A phenylalanine sits on a helix of this target, near loops that carry leucines, a proline and acidic side chains. The target is a DUF4242 domain-containing protein from Natrialbaceae, possibly a single domain of it, and the binder is a nanobody. Every structure and binding outcome here is computed, and none has been measured.

Target sequence: MSEPELEDFLILRDLDEPLSGETFEAAAEGSVDAVQDLKDEGVGIRWVKSDVRTQQDGAVVGTVCHFQAEDEDTLYKHADRAGLPVTRIDRHGKTLANE

Starting nanobody: QVQLQESGGGLVAAGGSLRLSCAASGNTKSIRYMGWYRQAPGKERELVASIGSFANRYYADSVKGRFTISRDNAKNTVYLAMASLKPEDTAVYYCAARDPTPDPEDYRSASAWNYWGQGTQVTVSS

The predicted pose of the binder on its target:
């Protein structure tokens, strides 16, 4: 059986209040678990990377996450299981970088 | 498993305030959301407020601006501060918690919640 085709998404997550790095990292372990649980259920999902957004003092205010998934509904399922907010989901286009 | 213990209910005059507490014990590491439901006599339970692992909060329209949910991660305890109470807030208030098991499409539905406390009565007199 072939693997499901995954699309690339960018997920903006804004926290309702800043969290310390320690608190944020502890809560983010739930994202790892949620990804594995969905994979165990046969759902196509892969966490590619997340960029953490911080205030000057290091407190976390949100993330921009790159996921590969079957569809947007999969990303909402992941977020609910992980306890993560979703502010916006966009398709991941190409990366522009200074070489 | 997870056990939930509510406290802080009681009788209060209209316009008054109460603070409910819910302490979670047991295998709490998998809990992603905690929240409060209420049920008035003859009515279905309704989600009043919830808070996720990242402090993401939800409030029912009927309590926005009057109720505040908060969480103390060190104590595995969730609080519901209720202000400007009205007689229509009279109900049994239930603490509830969710882990990441498969759940229905409507995550606010009572059936999406795995663990429940025994309930605490809040009575608001006019």
């Amino acid at each position: 059986m072939s693997e499901p085709e995954l699309e690339d998404f960018l997920i903006l997550r804004d926290l309702d209040e800043p969290l310390s790095g320690e608190t944020f990292e502890a809560a983010a372990e739930g994202s790892v678990d949620a990804v594995q649980d969905l994979k165990d259920e046969g759902v196509g999902i892969r966490w590619v990377k997340s960029d953490v957004r911080t205030q000057q003092d290091g407190a976390v205010v949100g993330t921009v996450c790159h996921f590969q998934a079957e569809d947007e509904d999969t990303l909402y399922k992941h977020a609910d299981r992980a306890g993560l907010p979703v502010t916006r989901i966009d398709r991941h286009g190409k990366t522009l970088a200074n070489e | 498993q997870v056990q939930l213990q509510e406290s802080g209910g009681g009788l209060v005059a209209a316009g008054g305030s109460l603070r409910l507490s819910c302490a979670a014990s047991g295998n709490t590491k998998s809990i992603r959301y905690m929240g409060w439901y209420r049920q008035a006599p003859g009515k279905e339970r309704e989600l009043v407020a919830s808070i996720g692992s990242f402090a993401n909060r939800y409030y029912a329209d009927s309590v926005k601006g009057r109720f505040t949910i908060s969480r103390d991660n060190a104590k595995n305890t969730v609080y519901l501060a209720m202000a400007s109470l009205k007689p229509e807030d009279t109900a049994v208030y239930y603490c509830a918690a969710r882990d990441p098991t498969p759940d229905p499409e409507d995550y606010r539905s009572a059936s999406a919640w795995n663990y429940w406390g025994q309930g605490t009565q809040v009575t608001v007199s006019s």

Residues are numbered sequentially along each chain, not by an antibody scheme. Each variant changes the best nanobody so far, the incumbent, and is compared with it. The first incumbent is the starting design, which the model cannot place confidently on the target.

## Variant 1: two arginines

Arg57→Lys in CDR2 and Arg98→Asn in CDR3 give a poorer predicted binder. The first change keeps a positive charge and the second removes one. Neither design docks convincingly, so contacts cannot explain the difference, and the starting design stays.

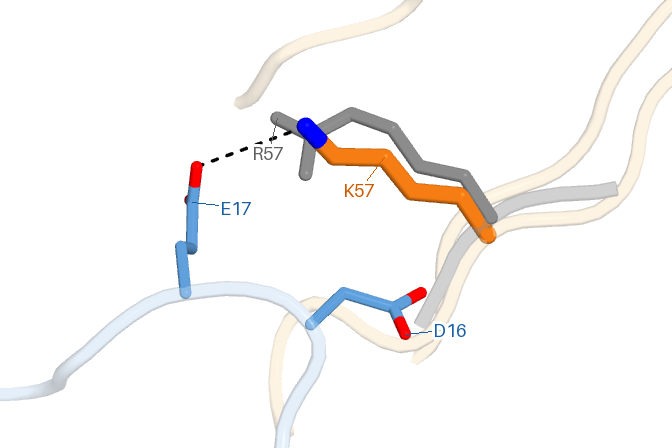
Arg57→Lys near target Asp16 and Glu17, with the old side chain gray, the new one orange and target residues blue. Throughout, dashed lines are the polar contacts of just the one model drawn; only those that persist from model to model count as bonds in the text.

## Variant 2: positions 99 and 107

With Asp99→Leu and Tyr107→His, both in CDR3, the nanobody is far more likely to bind, by the model. A defined pose appears, in which His107 rests against target Asp80 and hydrogen-bonds to it. Leu99 makes no lasting contact, but removing an acid may help the loop settle against an acid-rich target. The credit belongs to the pair, and this variant becomes the incumbent.

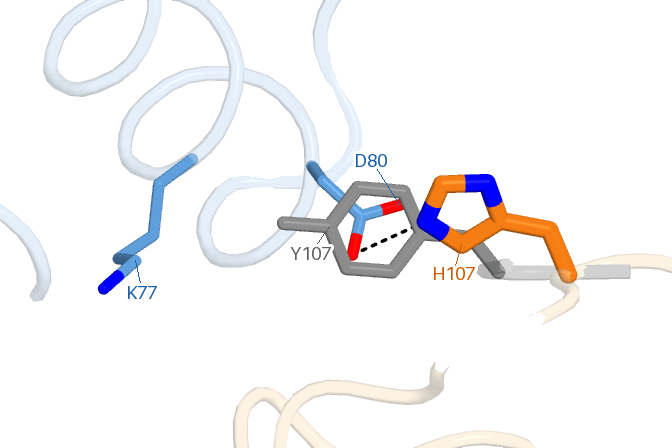
Tyr107→His beside target Lys77 and Asp80.

## Variant 3: positions 57 and 107

Arg57→Lys with His107→Gly makes predicted affinity much lower. Lys57 keeps the arginine's backbone hydrogen bond to target Asp16 and salt bridge with Glu17. Gly107, however, loses Asp80, and binder Thr101 and Asp103 lose contacts along the same target helix. The glycine may loosen CDR3 as a whole.

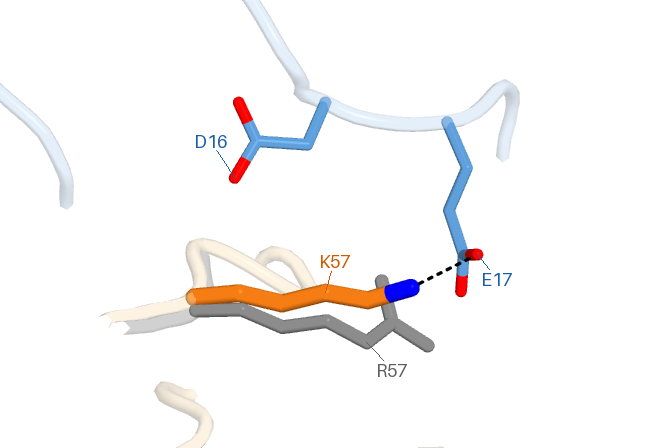
Arg57→Lys beside target Asp16 and Glu17.

## Variant 4: charges in CDR3

Arg98→Lys and Asp103→Ser produce a far poorer predicted binder, with no reliable pose. In the incumbent, Arg98 forms a salt bridge with target Asp80, while Asp103 pairs with target Lys77 and Arg81. Serine cannot supply that negative charge, and lysine lacks arginine's broad hydrogen-bonding head. Either could be responsible.

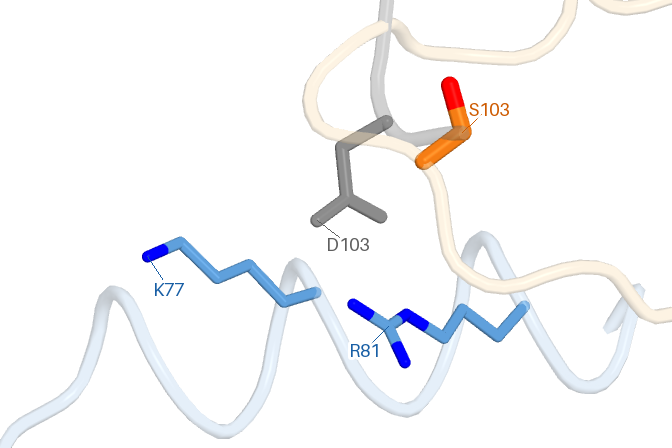
Asp103→Ser near target Lys77 and Arg81.

## Variant 5: a CDR1 lysine

Lys29→Ser leaves predicted affinity about the same. Neither side chain holds onto the target, which fits the indifference. Binder Arg32 stops packing against target Arg81, at no apparent cost. The incumbent keeps its lysine.

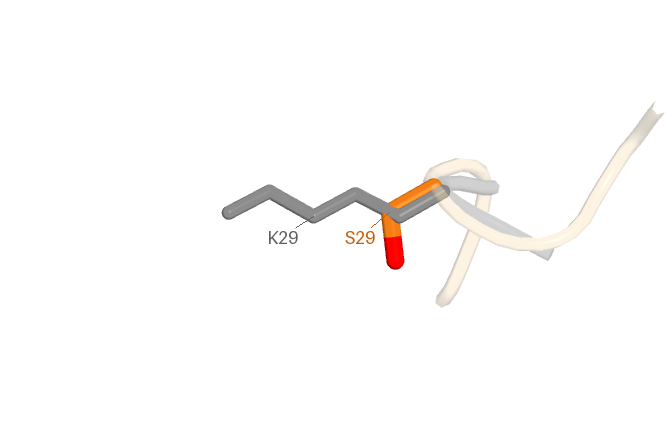
Lys29→Ser, with no target residue near enough to draw.

## Variant 6: two polar residues in CDR2

After Ser53→Thr and Asn56→Pro, the design is much less likely to bind, by the model, and its placement becomes uncertain. Ser53 had hydrogen-bonded to the backbone of target Ala82 and Gly83. Asn56 had bonded to the Gly83 backbone and leaned on Pro85. Proline cannot donate that bond and restricts the loop, while threonine adds bulk in close quarters.

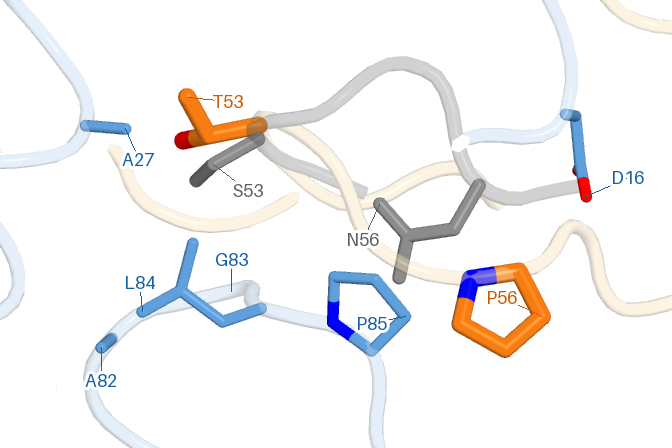
Ser53→Thr and Asn56→Pro near target Ala82, Gly83, Leu84 and Pro85.

## Variant 7: aromatic rings

Phe54→Trp in CDR2, together with His107→Tyr, yields a comparable predicted binder and is not carried forward. Phe54 fills a hydrophobic pocket made of target Leu15, Leu19, Phe24, Ala27, Ala28, Leu84 and Pro85. Tryptophan keeps these contacts and reaches Arg13 and Thr63 too, while Tyr107 lets go of Asp80.

A gain may be cancelling a loss. Still, a pose survives with the original tyrosine, which hints that Leu99 contributed to the earlier improvement.

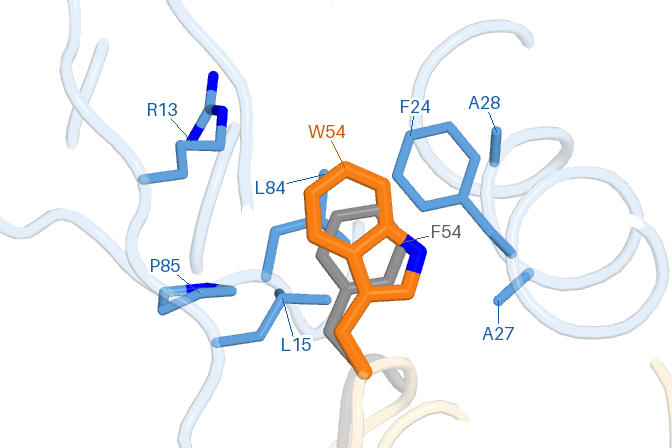
Phe54→Trp among target Arg13, Leu15, Phe24, Ala27, Ala28, Leu84 and Pro85.

## Variant 8: positions 32 and 100

Predicted affinity is far lower with Arg32→Ser in CDR1 and Pro100→Leu in CDR3, and the model finds no dependable pose. Arg32 had formed a salt bridge with target Asp33 and packed against Arg81 and Ala82, while Pro100 also lay against Arg81. The variant gives up both a charge pair and a rigid loop residue, so their effects cannot be separated.

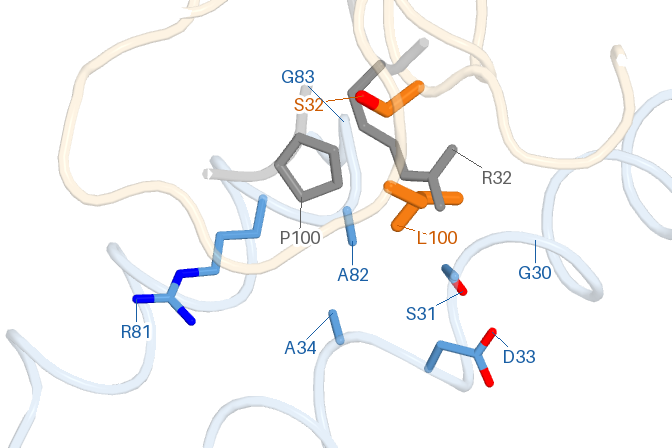
Arg32→Ser and Pro100→Leu near target Asp33, Arg81 and Ala82.

## Variant 9: neighbours in CDR2

Ser53→Gly plus Phe54→Tyr makes a much poorer predicted binder. Gly53 retains the backbone-to-backbone bond with target Gly83 but loses the bond to Ala82. Tyr54 stays in the pocket without touching Ala28, and its hydroxyl may suit these nonpolar surroundings badly. Binder Arg57, Thr101 and Asp103 also lose contacts, suggesting a wider shift.

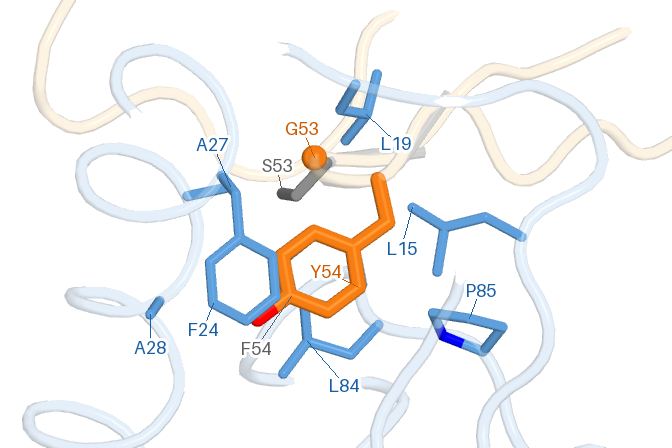
Phe54→Tyr and Ser53→Gly near target Leu15, Leu19, Phe24, Leu84 and Pro85.

## Variant 10: positions 54 and 100

Phe54→Met and Pro100→Gly give higher predicted affinity, and both pass into the new incumbent. Met54 touches the same pocket residues except Ala28, and its flexible chain may fit them more comfortably than a ring. Gly100 only grazes target Asp80 and Arg81.

Elsewhere, binder Lys29 gains a salt bridge with target Glu29, binder Tyr33 bonds to the Asp80 backbone, and binder Ser53 meets Ala27. This comparison alone cannot say which change helps.

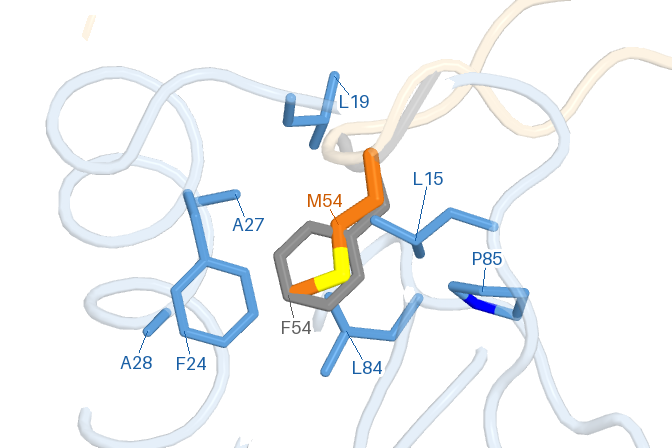
Phe54→Met among target Leu15, Leu19, Phe24, Ala27, Leu84 and Pro85.

## Variant 11: a CDR3 threonine

Thr101→Ser is less likely to bind, by the model. Threonine packs against target Arg81, whereas serine hardly reaches it. The missing methyl group probably supplied nonpolar contact with the long arginine side chain. Binder Asp103 now packs on Arg81, but binder Tyr33 loses its bond to Asp80.

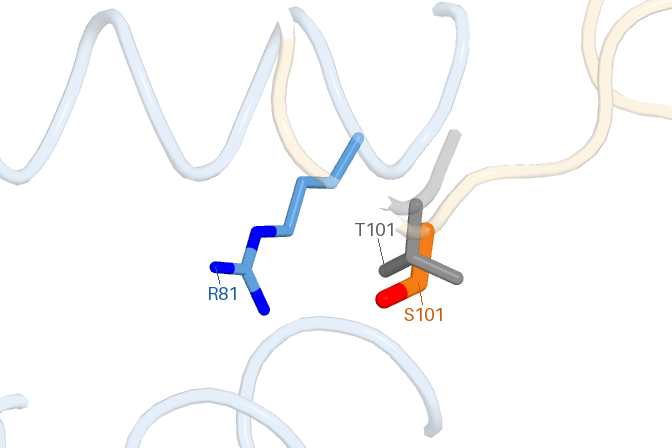
Thr101→Ser beside target Arg81.

## Variant 12: positions 29 and 53

Combining Lys29→Ser with Ser53→Thr lowers predicted affinity. Ser29 forfeits the salt bridge with target Glu29. Thr53 keeps the hydrogen bonds to Ala82 and Gly83 and adds another to Gly83, yet no longer packs against that glycine. Since Ser29 was harmless earlier, threonine's branching is a plausible cause, although Lys29 had no salt bridge to lose then.

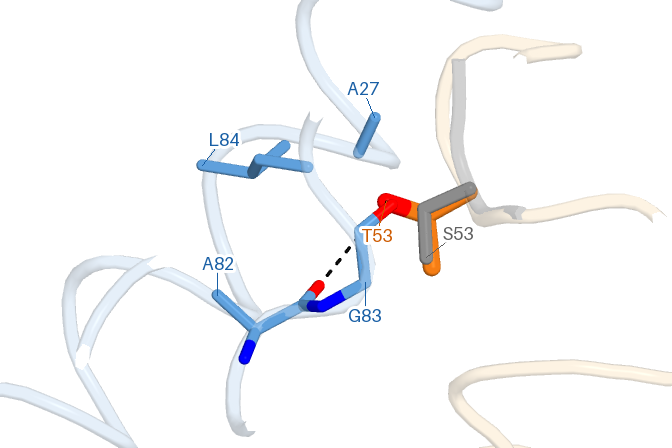
Ser53→Thr near target Ala27, Ala82, Gly83 and Leu84.

## Variant 13: positions 56 and 103

The pair Asn56→Ala and Asp103→Glu gives a far poorer predicted binder that lacks a trustworthy pose. Alanine has no amide to bond with the backbone of target Gly83. Glutamate preserves the charge that pairs with target Lys77 and Arg81, but its extra length may misplace it, and target Glu41 is already close by.

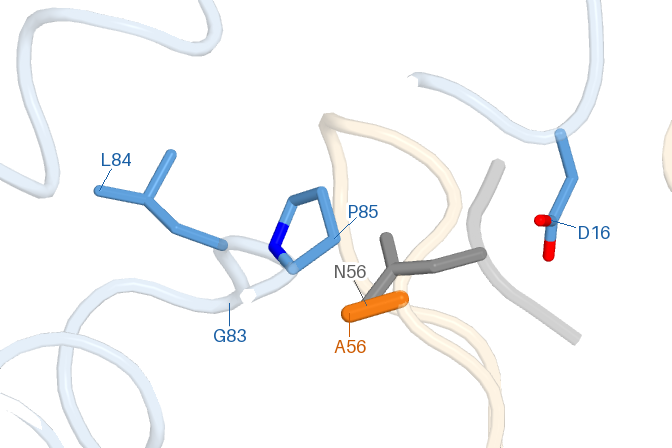
Asn56→Ala near target Asp16, Gly83, Leu84 and Pro85.

## Variant 14: positions 33 and 56

With Tyr33→Phe in CDR1 and Asn56→Ile, predicted affinity is much lower and the pose is again unresolved. Tyr33 had packed on target Gly83 and bonded to the Asp80 backbone, presumably through the hydroxyl that phenylalanine lacks. Isoleucine likewise cannot replace the bond from Asn56 to Gly83. Both changes may leave target backbone without a polar partner.

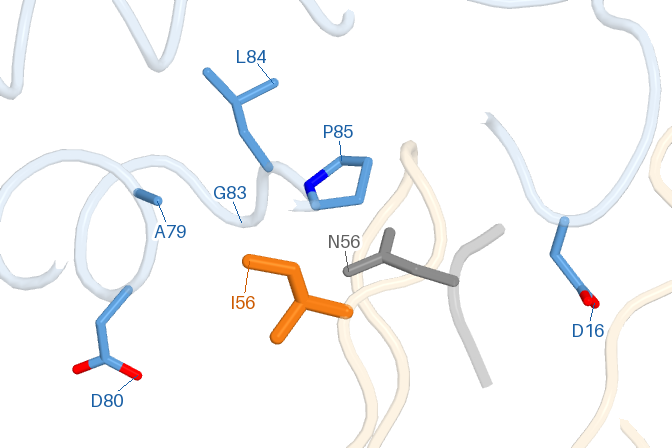
Asn56→Ile near target Asp80, Gly83, Leu84 and Pro85.

## Variant 15: positions 56 and 103 again

Asn56→Leu and Asp103→Tyr leave the nanobody far less likely to bind, by the model, with no settled placement. Leucine is close to asparagine in size but offers target Gly83 no side-chain hydrogen bond. Tyrosine puts a large neutral ring where an acid had paired with target Lys77 and Arg81. Either loss could undo the pose.

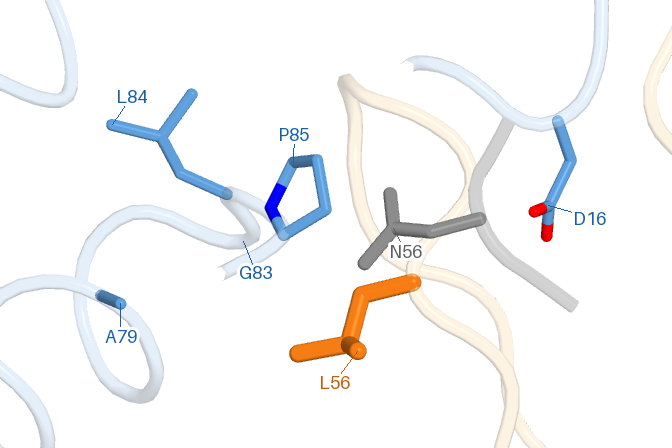
Asn56→Leu near target Asp16, Gly83, Leu84 and Pro85.

## Variant 16: position 57 alone

Arg57→Lys by itself leaves predicted affinity essentially unchanged, so the incumbent stands. Lysine preserves the backbone bond to target Asp16 and the salt bridge with Glu17, suggesting that either basic residue serves. This points to Gly107 as the likelier problem in variant 3. Binder Lys29 loses its salt bridge without evident penalty.

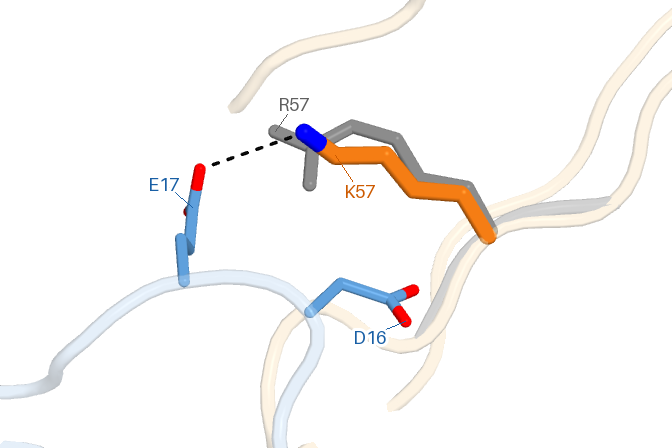
Arg57→Lys beside target Asp16 and Glu17.

## Variant 17: two serines

Lys29→Ser with Gly100→Ser results in a much poorer predicted binder. Ser29 loses target Glu29, and Ser100 only brushes Asp33, Asp37 and Arg81. Binder Ser53, Thr101 and Asp103 all lose packing. Because the Lys29 salt bridge has seemed dispensable, the likelier explanation is that Ser100 disturbs CDR3.

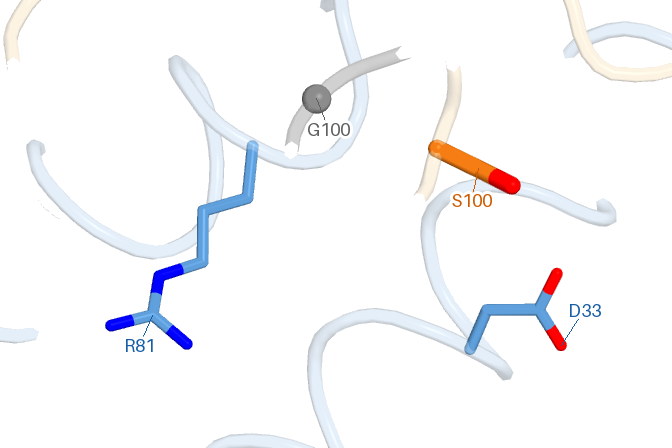
Gly100→Ser near target Asp33 and Arg81, with the old binder laid onto the new pose.

## Variant 18: position 100 alone

Gly100→Pro makes predicted affinity higher and becomes the incumbent. The restored proline packs against target Arg81, which glycine scarcely touched, and may also stiffen the loop. That is enough despite lost contacts between binder Lys29 and target Glu29, and between binder Ser53 and target Ala27.

This design differs from variant 2 only by Phe54→Met. The gain in variant 10 can therefore be assigned to methionine, with glycine a drawback carried alongside it.

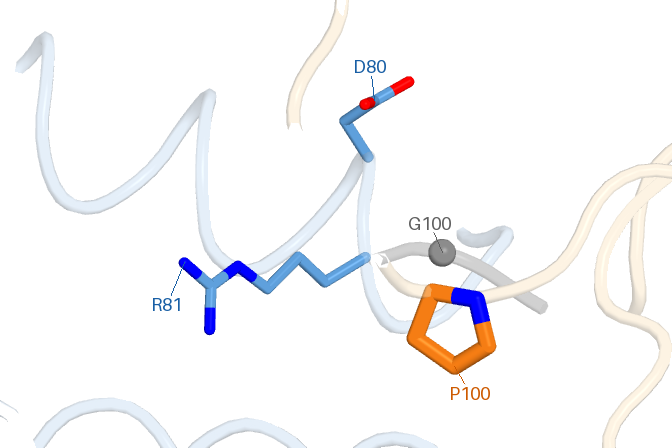
Gly100→Pro beside target Asp80 and Arg81.

## Variant 19: positions 56 and 57

Asn56→His and Arg57→Ser make the design much less likely to bind, by the model. His56 packs on target Leu84 and Pro85 but lacks the hydrogen bond to Gly83. Ser57 bonds to Asp16 but cannot form the salt bridge with Glu17. Binder Ser53 also loses its bond to Ala82, and the added packing evidently does not compensate.

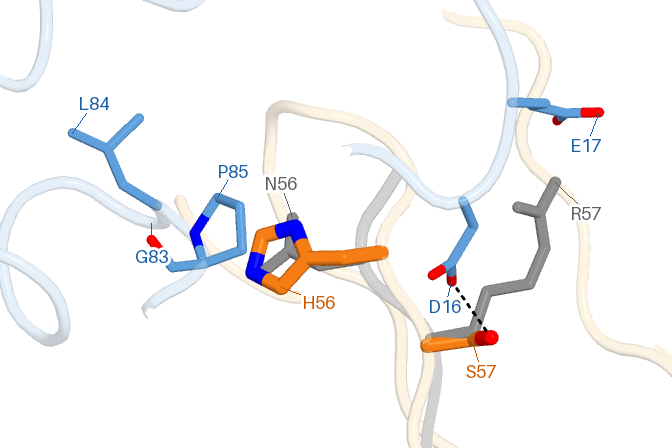
Asn56→His and Arg57→Ser near target Asp16, Glu17, Gly83, Leu84 and Pro85.

## The resulting design

Variant 18 is the best overall, a far better predicted binder than the start, with a confidently modelled interface. It carries Phe54→Met, Asp99→Leu and Tyr107→His.

Final nanobody: QVQLQESGGGLVAAGGSLRLSCAASGNTKSIRYMGWYRQAPGKERELVASIGSMANRYYADSVKGRFTISRDNAKNTVYLAMASLKPEDTAVYYCAARLPTPDPEDHRSASAWNYWGQGTQVTVSS

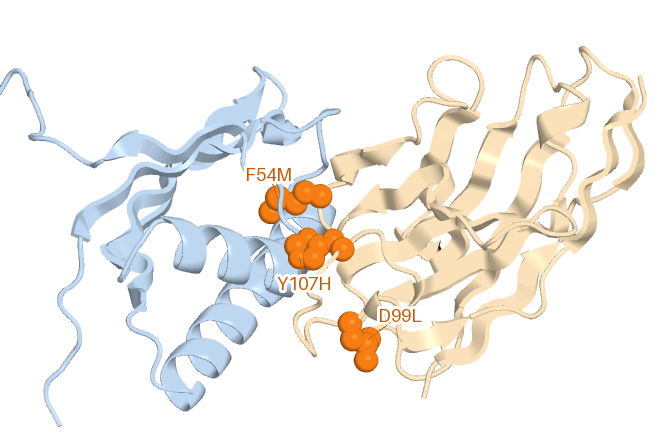
The final complex, with the target pale blue, the binder pale orange and side chains that differ from the start as orange spheres.

## What this target wants

The predictions favor a flexible hydrophobic side chain at binder position 54, in the pocket around target Phe24. Methionine does better than phenylalanine, and tryptophan appears tolerated. Beside it, small polar Ser53 and Asn56 bond to the target backbone at Ala82 and Gly83. Every replacement of either fares worse, though always alongside another change.

Around this core, the predictions favor complementary charges: binder Arg32 for target Asp33, arginine or lysine at 57 for Glu17, Arg98 for Asp80, and Asp103 for the basic Lys77 and Arg81. In CDR3, Pro100 and Thr101 pack against target Arg81, and single changes support both. Leu99 with His107 is the pairing that first yields a pose, although only the histidine steadily touches the target.

The predictions argue against trading CDR2's hydrogen bonds for nonpolar bulk, removing those paired charges, putting glycine at 100 or 107, or putting serine at 100 or 101. Binder Lys29 seems to matter little, even when it finds a salt bridge.